# Designing a minibinder against a carboxymuconolactone decarboxylase-like protein

The target is a carboxymuconolactone decarboxylase-like domain-containing protein from Pseudomonadota.

Target sequence: MSDLVPLSDADWPGGIADMLPGFAGRLDIYRVMAHHPRLLRAWSDLRQHVVVDTTLGLERSEVVILRTGVRHGSDYEWGHHVSRARKLGMAEARIASIKGPLEEMTPEDATLAGAVDALLERSRLTPAQQAGVEALVGREGMFDLMATVGFYTVLAFIANSAGLTLDANIRAELEKTPAP

Starting binder: LDLTGMTHEEQLEELIKQYRITVGALKNTADYYADPYVTDPKEKAEIISAMKQFAKDIKELAEMIEEHAGR

Here is the predicted structure of the unmutated complex.
Amino acid sequence: MSDLVPLSDADWPGGIADMLPGFAGRLDIYRVMAHHPRLLRAWSDLRQHVVVDTTLGLERSEVVILRTGVRHGSDYEWGHHVSRARKLGMAEARIASIKGPLEEMTPEDATLAGAVDALLERSRLTPAQQAGVEALVGREGMFDLMATVGFYTVLAFIANSAGLTLDANIRAELEKTPAP
Amino acid sequence: LDLTGMTHEEQLEELIKQYRITVGALKNTADYYADPYVTDPKEKAEIISAMKQFAKDIKELAEMIEEHAGR
């Protein structure tokens, strides 16, 4: 039984009081990370880049995140990012394909998902994978892919260790329209 | 904000602390408003309302700091 529960507004640490009305108070994963307020404050700068300012673009970022979540068995990441992918207008078949074999994805999605697999399995890209990723998203996008995988790996560790369930609004969305 | 029982220097330090917290809150709320996944007009209106209150609080704190430092 994990006692890593999402902190309520009442229990929110005073040292990060300024963060509660922003991103950190909006999702249960960050309310769990708030058990270590200094970590969460430092995390916010990386989050700004990885989530908001990424050179991958929003759709390609979701492909990388969805694959990372699947590989870590994070139902939290899968559910939240299925919701985000739908809001971006990504087709249901495309979202579903990210759980499956690379050869059943589009060539561009397979390039990104294959890079995720390589990083998680072997901690490196082959020269051919580097060339393919760079051709698709540029040198900066390749580093953003790596950073995104690392970022969401840490979040998967926290969510899985905490036994974290979907935020209520996301759970309600997925009850109406189940995730693939 | 309660400054009773504090020295002049302690009062200024508390005002500055609250100012810094409130400025951070306004920044973090503004960043959330700009999040590309925040698209619901009702949610955006609630965020704007919070920003207005933080801006008002900042103005009041800045005035208190200015008056306090002038003594």

Every structure here is a model, and every verdict on binding is a prediction drawn from the modeled interface, not a measurement.

## Helix 1 and the loop

The first design makes the change N28->E in binder helix 1, where the asparagine hydrogen-bonds to target D18, including its backbone. What this variant is predicted to do to binding, relative to the starting design, is reduce it. The model finds no reliable bound arrangement. Glutamate probably fails because it cannot donate hydrogen bonds as the amide does, and it brings negative charge up to an aspartate. N28 stays.

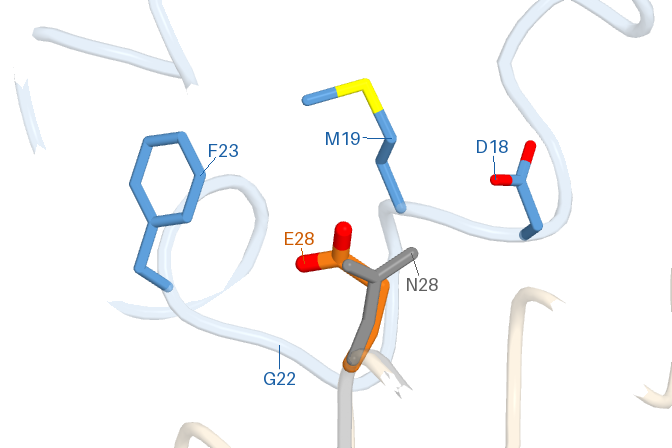
N28->E near target D18, M19, G22 and F23, with the old side chain in gray, the new one in orange and target residues in blue. In every panel, a dashed line is a polar contact in that particular model; only those that persist from model to model count as bonds in the text.

Next is D35->E in the binder's loop, where the aspartate forms a salt bridge with target R47. In terms of predicted binding, this change makes the binder far superior to its parent, the best design so far. E35 keeps the bridge and also rests against target V52. Its extra methylene likely lets it reach the arginine more comfortably while covering some nonpolar surface. This design becomes the parent.

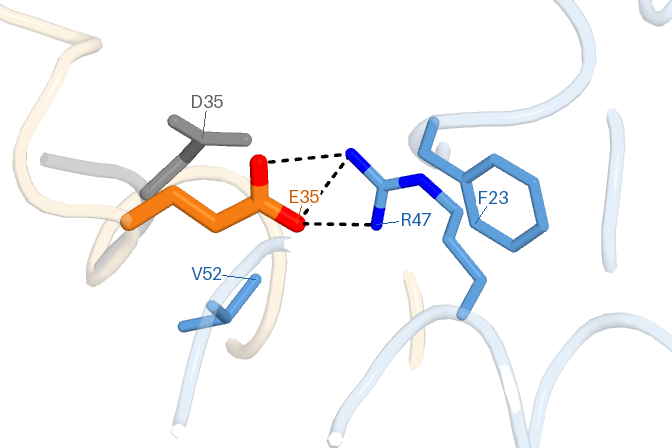
D35->E with target F23, R47 and V52.

A25->W and E35->V come together. Binder A25, in helix 1, only grazes target D18 and P21, while E35 engages target R47 and V52. The thing to know about this pair is that it greatly weakens the predicted interaction. No convincing complex emerges. Valine cannot form the salt bridge, and tryptophan may crowd the surface, but the effects cannot be separated. Neither is kept.

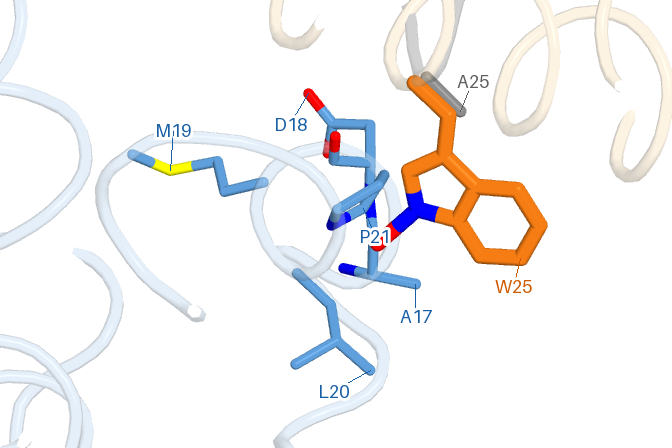
A25->W beside target residues A17 through P21.

Y37->M changes another loop position. The tyrosine begins against target L58, R84 and L88, with a hydrogen bond to target E62, but in the current parent it lies only against R84. With methionine in place, modeled binding is stronger than for the parent. M37 nestles against target R84, K87 and L88. A flexible, nonpolar chain plausibly fits the leucine and the hydrocarbon stems of the basic residues better than a rigid ring does. The parent now carries E35 and M37.

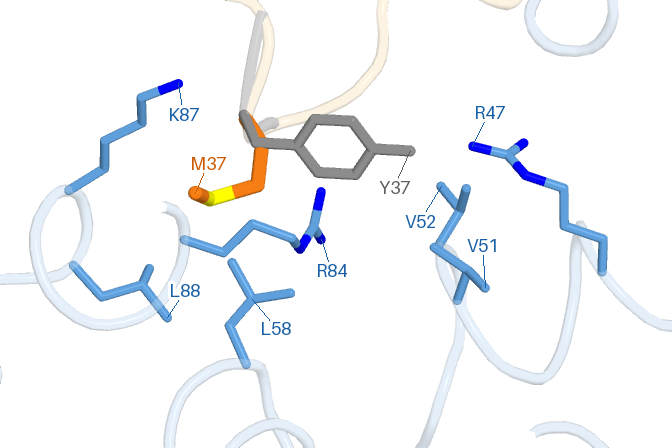
Y37->M among target residues including L58, R84, K87 and L88.

## The loop and its flanking helices

The next design combines Y32->N with E35->L. Binder Y32, in helix 1, lies across target G22, F23 and R26, and E35 pairs with target R47. Against the target, this form is predicted to perform far worse than the parent. Its placement becomes uncertain. It gives up both a broad aromatic face and a charge pair, and either loss could matter. The parent is unchanged.

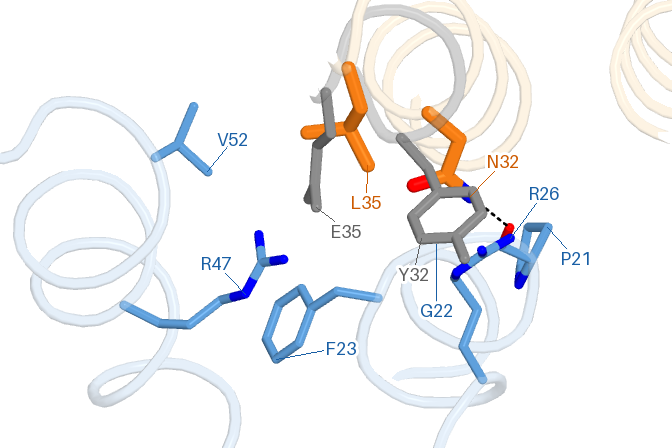
Y32->N and E35->L with target residues including G22, F23, R26, R47 and V52.

E35->D and E43->S alter the binder's salt-bridge partners for target R47 and R26, respectively; E43 sits in helix 2. Versus the parent, this design is expected to bind far worse. The model cannot dock it with confidence. Aspartate has already fared less well than glutamate at 35, so we cannot tell how much losing the R26 bridge adds. Both glutamates stay.

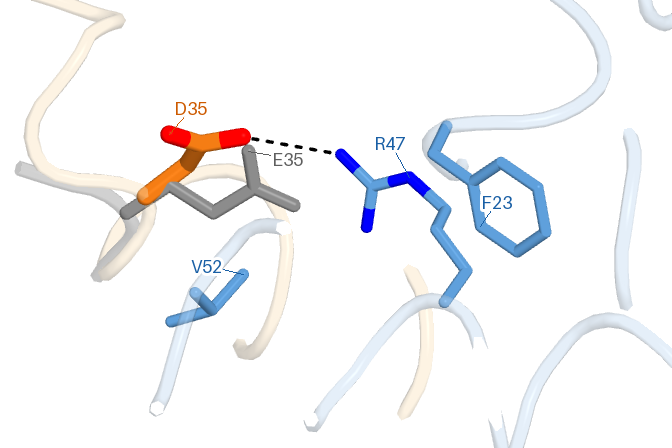
E35->D with target F23, R47 and V52.

Now E35->D, again at the contact with target R47 and V52, is paired with T29->S. Binder T29, in helix 1, lightly brushes target P21 and G22. What this variant does to computed binding is reduce it sharply. Again there is no dependable bound structure. The shorter acid is the likelier cause, given the earlier comparison at 35, although serine is not tested alone. The pair is dropped.

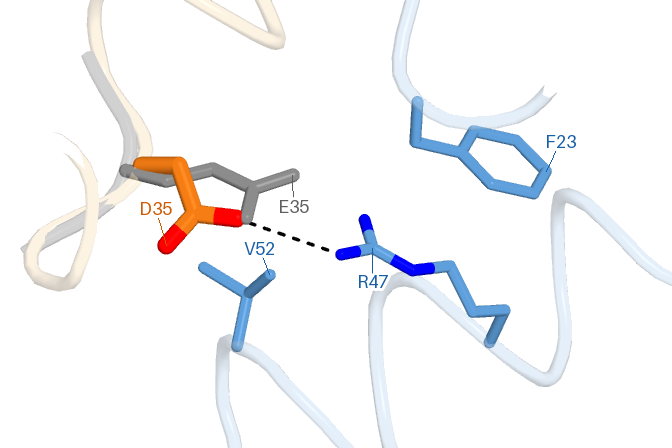
E35->D, from the design that also carries T29->S, near target F23, R47 and V52.

M37->E puts an acid where the binder's methionine meets target R84, K87 and L88. In terms of predicted binding, it makes the binder far inferior to the parent. E37 lies against target R84 and forms a salt bridge with it, but the contacts with K87 and L88 disappear. The new charge pair apparently cannot repay the lost nonpolar packing and the cost of stripping water from a carboxylate. Nearby positive charge does not guarantee that an acid will help. M37 is retained.

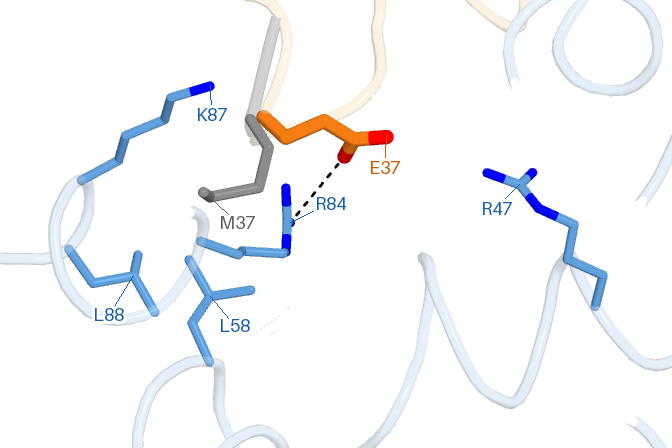
M37->E with target R47, L58, R84, K87 and L88.

E35->S, on its own, replaces the binder side chain that reaches target R47 and V52. The thing to know about it is that it severely weakens the modeled interaction. No trustworthy binding geometry is found. Serine is short and neutral, so it presumably supplies neither the bridge nor the packing. E35 stays.

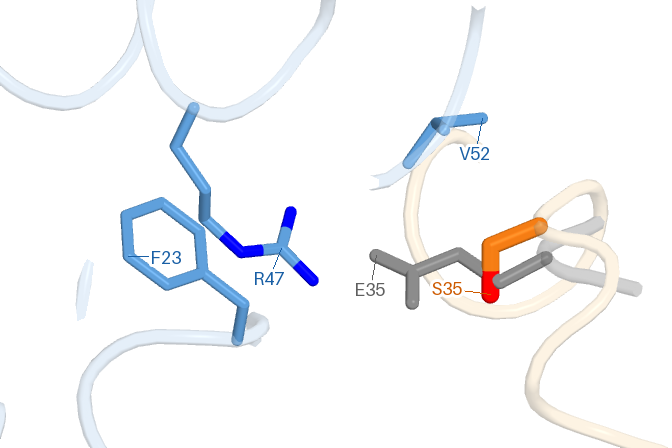
E35->S near target F23, R47 and V52.

E35->Q probes the same contact with target R47 and V52, keeping the length while removing the charge. With glutamine in place, predicted binding is much weaker than for the parent. The model again settles on no clear complex. Glutamine is nearly the same shape as glutamate, so this is the best evidence that the charge itself matters. The parent stands.

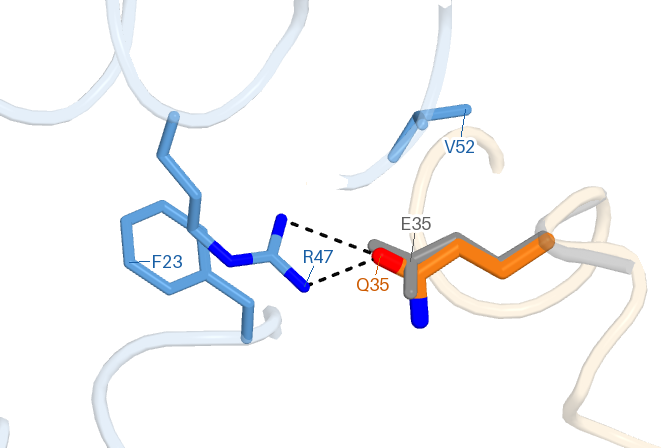
E35->Q with target F23, R47 and V52.

A25->V is then combined with E35->Q, changing both the binder's light touch on target D18 and P21 and its bridge to target R47. Against the target, this form is expected to perform far worse than the parent. It has no well-defined docked position. E35->Q alone already causes a large drop, so we learn only that valine does not rescue it. Neither change is carried forward.

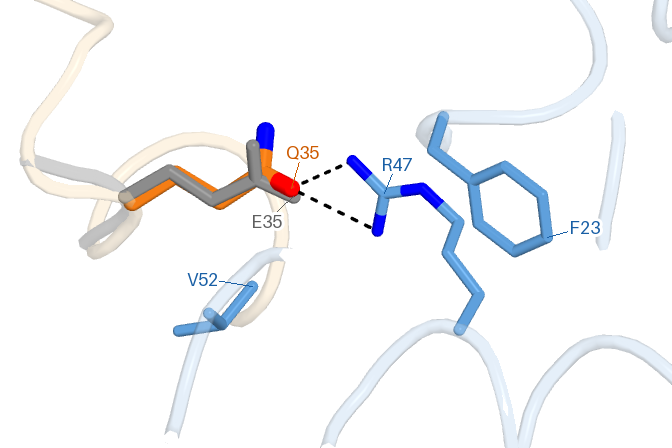
E35->Q, from the design that also carries A25->V, beside target F23, R47 and V52.

Y32->F with E35->L removes the hydroxyl from the binder ring lying on target G22, F23 and R26, and makes the partner of target R47 nonpolar. Versus the parent, this design binds far worse in the prediction. The complex is again uncertain. Keeping an aromatic ring is not enough in this pairing. The lost bridge could explain the result, leaving the value of the hydroxyl unknown. The parent is kept.

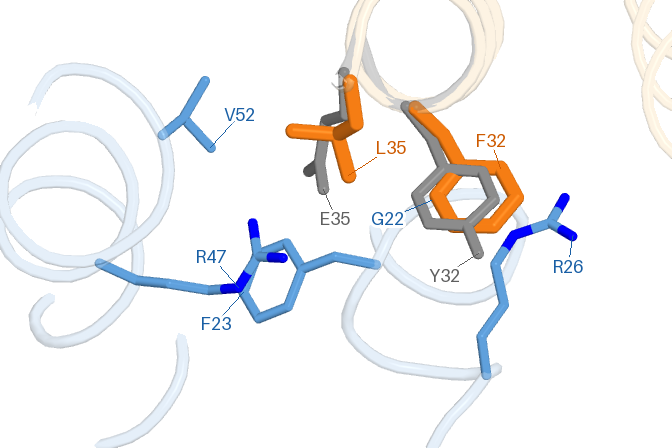
Y32->F and E35->L, laid onto the earlier design's pose, with target G22, F23, R26, R47 and V52.

## The helix faces toward target residues 17 to 26

A25->K and T29->A both lie in binder helix 1. A25 makes only glancing contact with target D18 and P21, as T29 does with target P21 and G22. What this variant is predicted to do to binding, relative to the parent, is improve it. K25 lies along target A17, D18 and P21, while A29 still only skims P21 and G22. The long lysine may help by covering more surface and bringing positive charge near D18, though no salt bridge appears. Neither change is isolated, so the credit belongs to the pair, and both enter the parent.

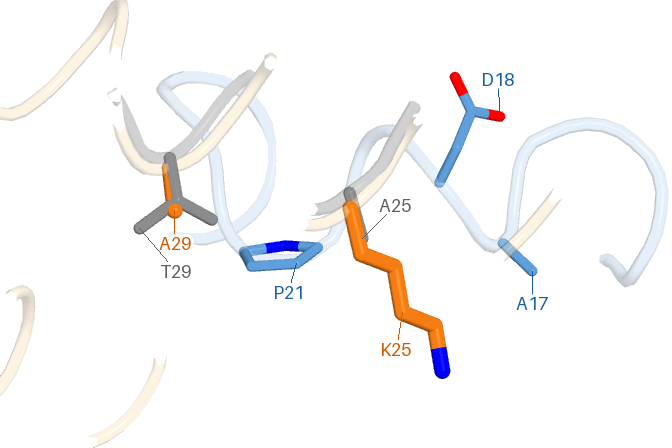
A25->K and T29->A with target A17, D18 and P21.

I47->L is in binder helix 2, where the isoleucine just reaches target R26. In terms of predicted binding, it leaves the binder on par with the parent. L47 sits more fully against R26, yet that contact brings no clear gain, perhaps because the two side chains are so alike in size and hydrophobicity. I47 remains.

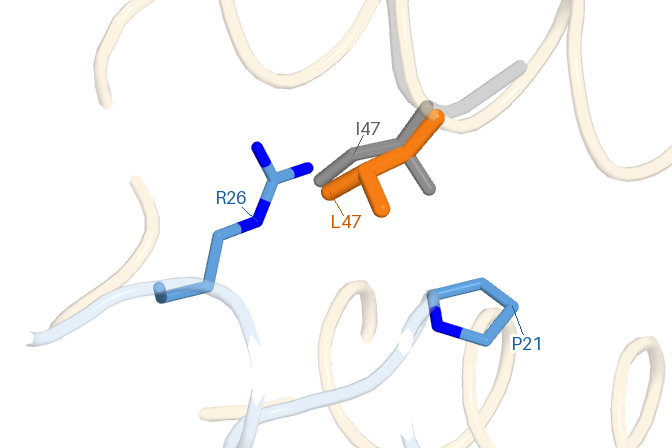
I47->L with target P21 and R26.

I21->H changes a residue in binder helix 1 that makes faint contact with target A17 and D18. The thing to know about this change is that it greatly weakens the predicted interaction. H21 still grazes target D18 and no longer reaches A17. So small a shift in contacts does not explain so large a drop. I21 stays.

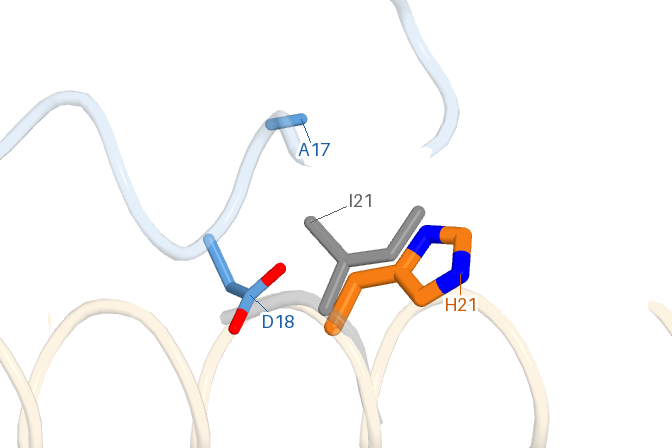
I21->H beside target A17 and D18.

## The whole interface

The best design overall carries A25->K, T29->A, D35->E and Y37->M. It is predicted to bind far better than the starting binder, and its interface is modeled with confidence.

Final binder: LDLTGMTHEEQLEELIKQYRITVGKLKNAADYYAEPMVTDPKEKAEIISAMKQFAKDIKELAEMIEEHAGR

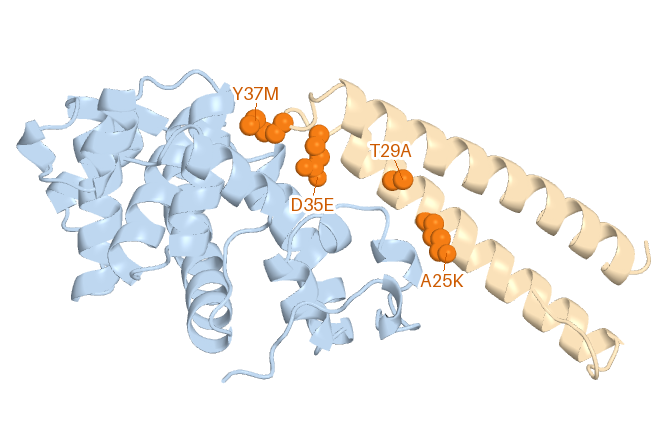
The final complex, with the target in pale blue, the binder in pale orange and side chains that differ from the start as orange spheres.

Above all, the predictions favor glutamate at binder position 35, with the charge to pair with target R47 and the length to touch V52. At binder position 37 they favor flexible, nonpolar methionine against target R84, K87 and L88. In helix 1 they favor the N28 amide for hydrogen bonding to target D18, and K25 together with A29 along the target's A17 to G22 stretch.

The modeled interface also uses binder Y32 on target G22, F23 and R26, binder E43 bridging to target R26, and binder F54 on target P21. These are sensible to keep, although none is changed on its own. Binder position 47 accepts isoleucine or leucine. The predictions argue against a shorter or uncharged side chain at binder position 35, glutamate at 28 or 37, and histidine in place of I21.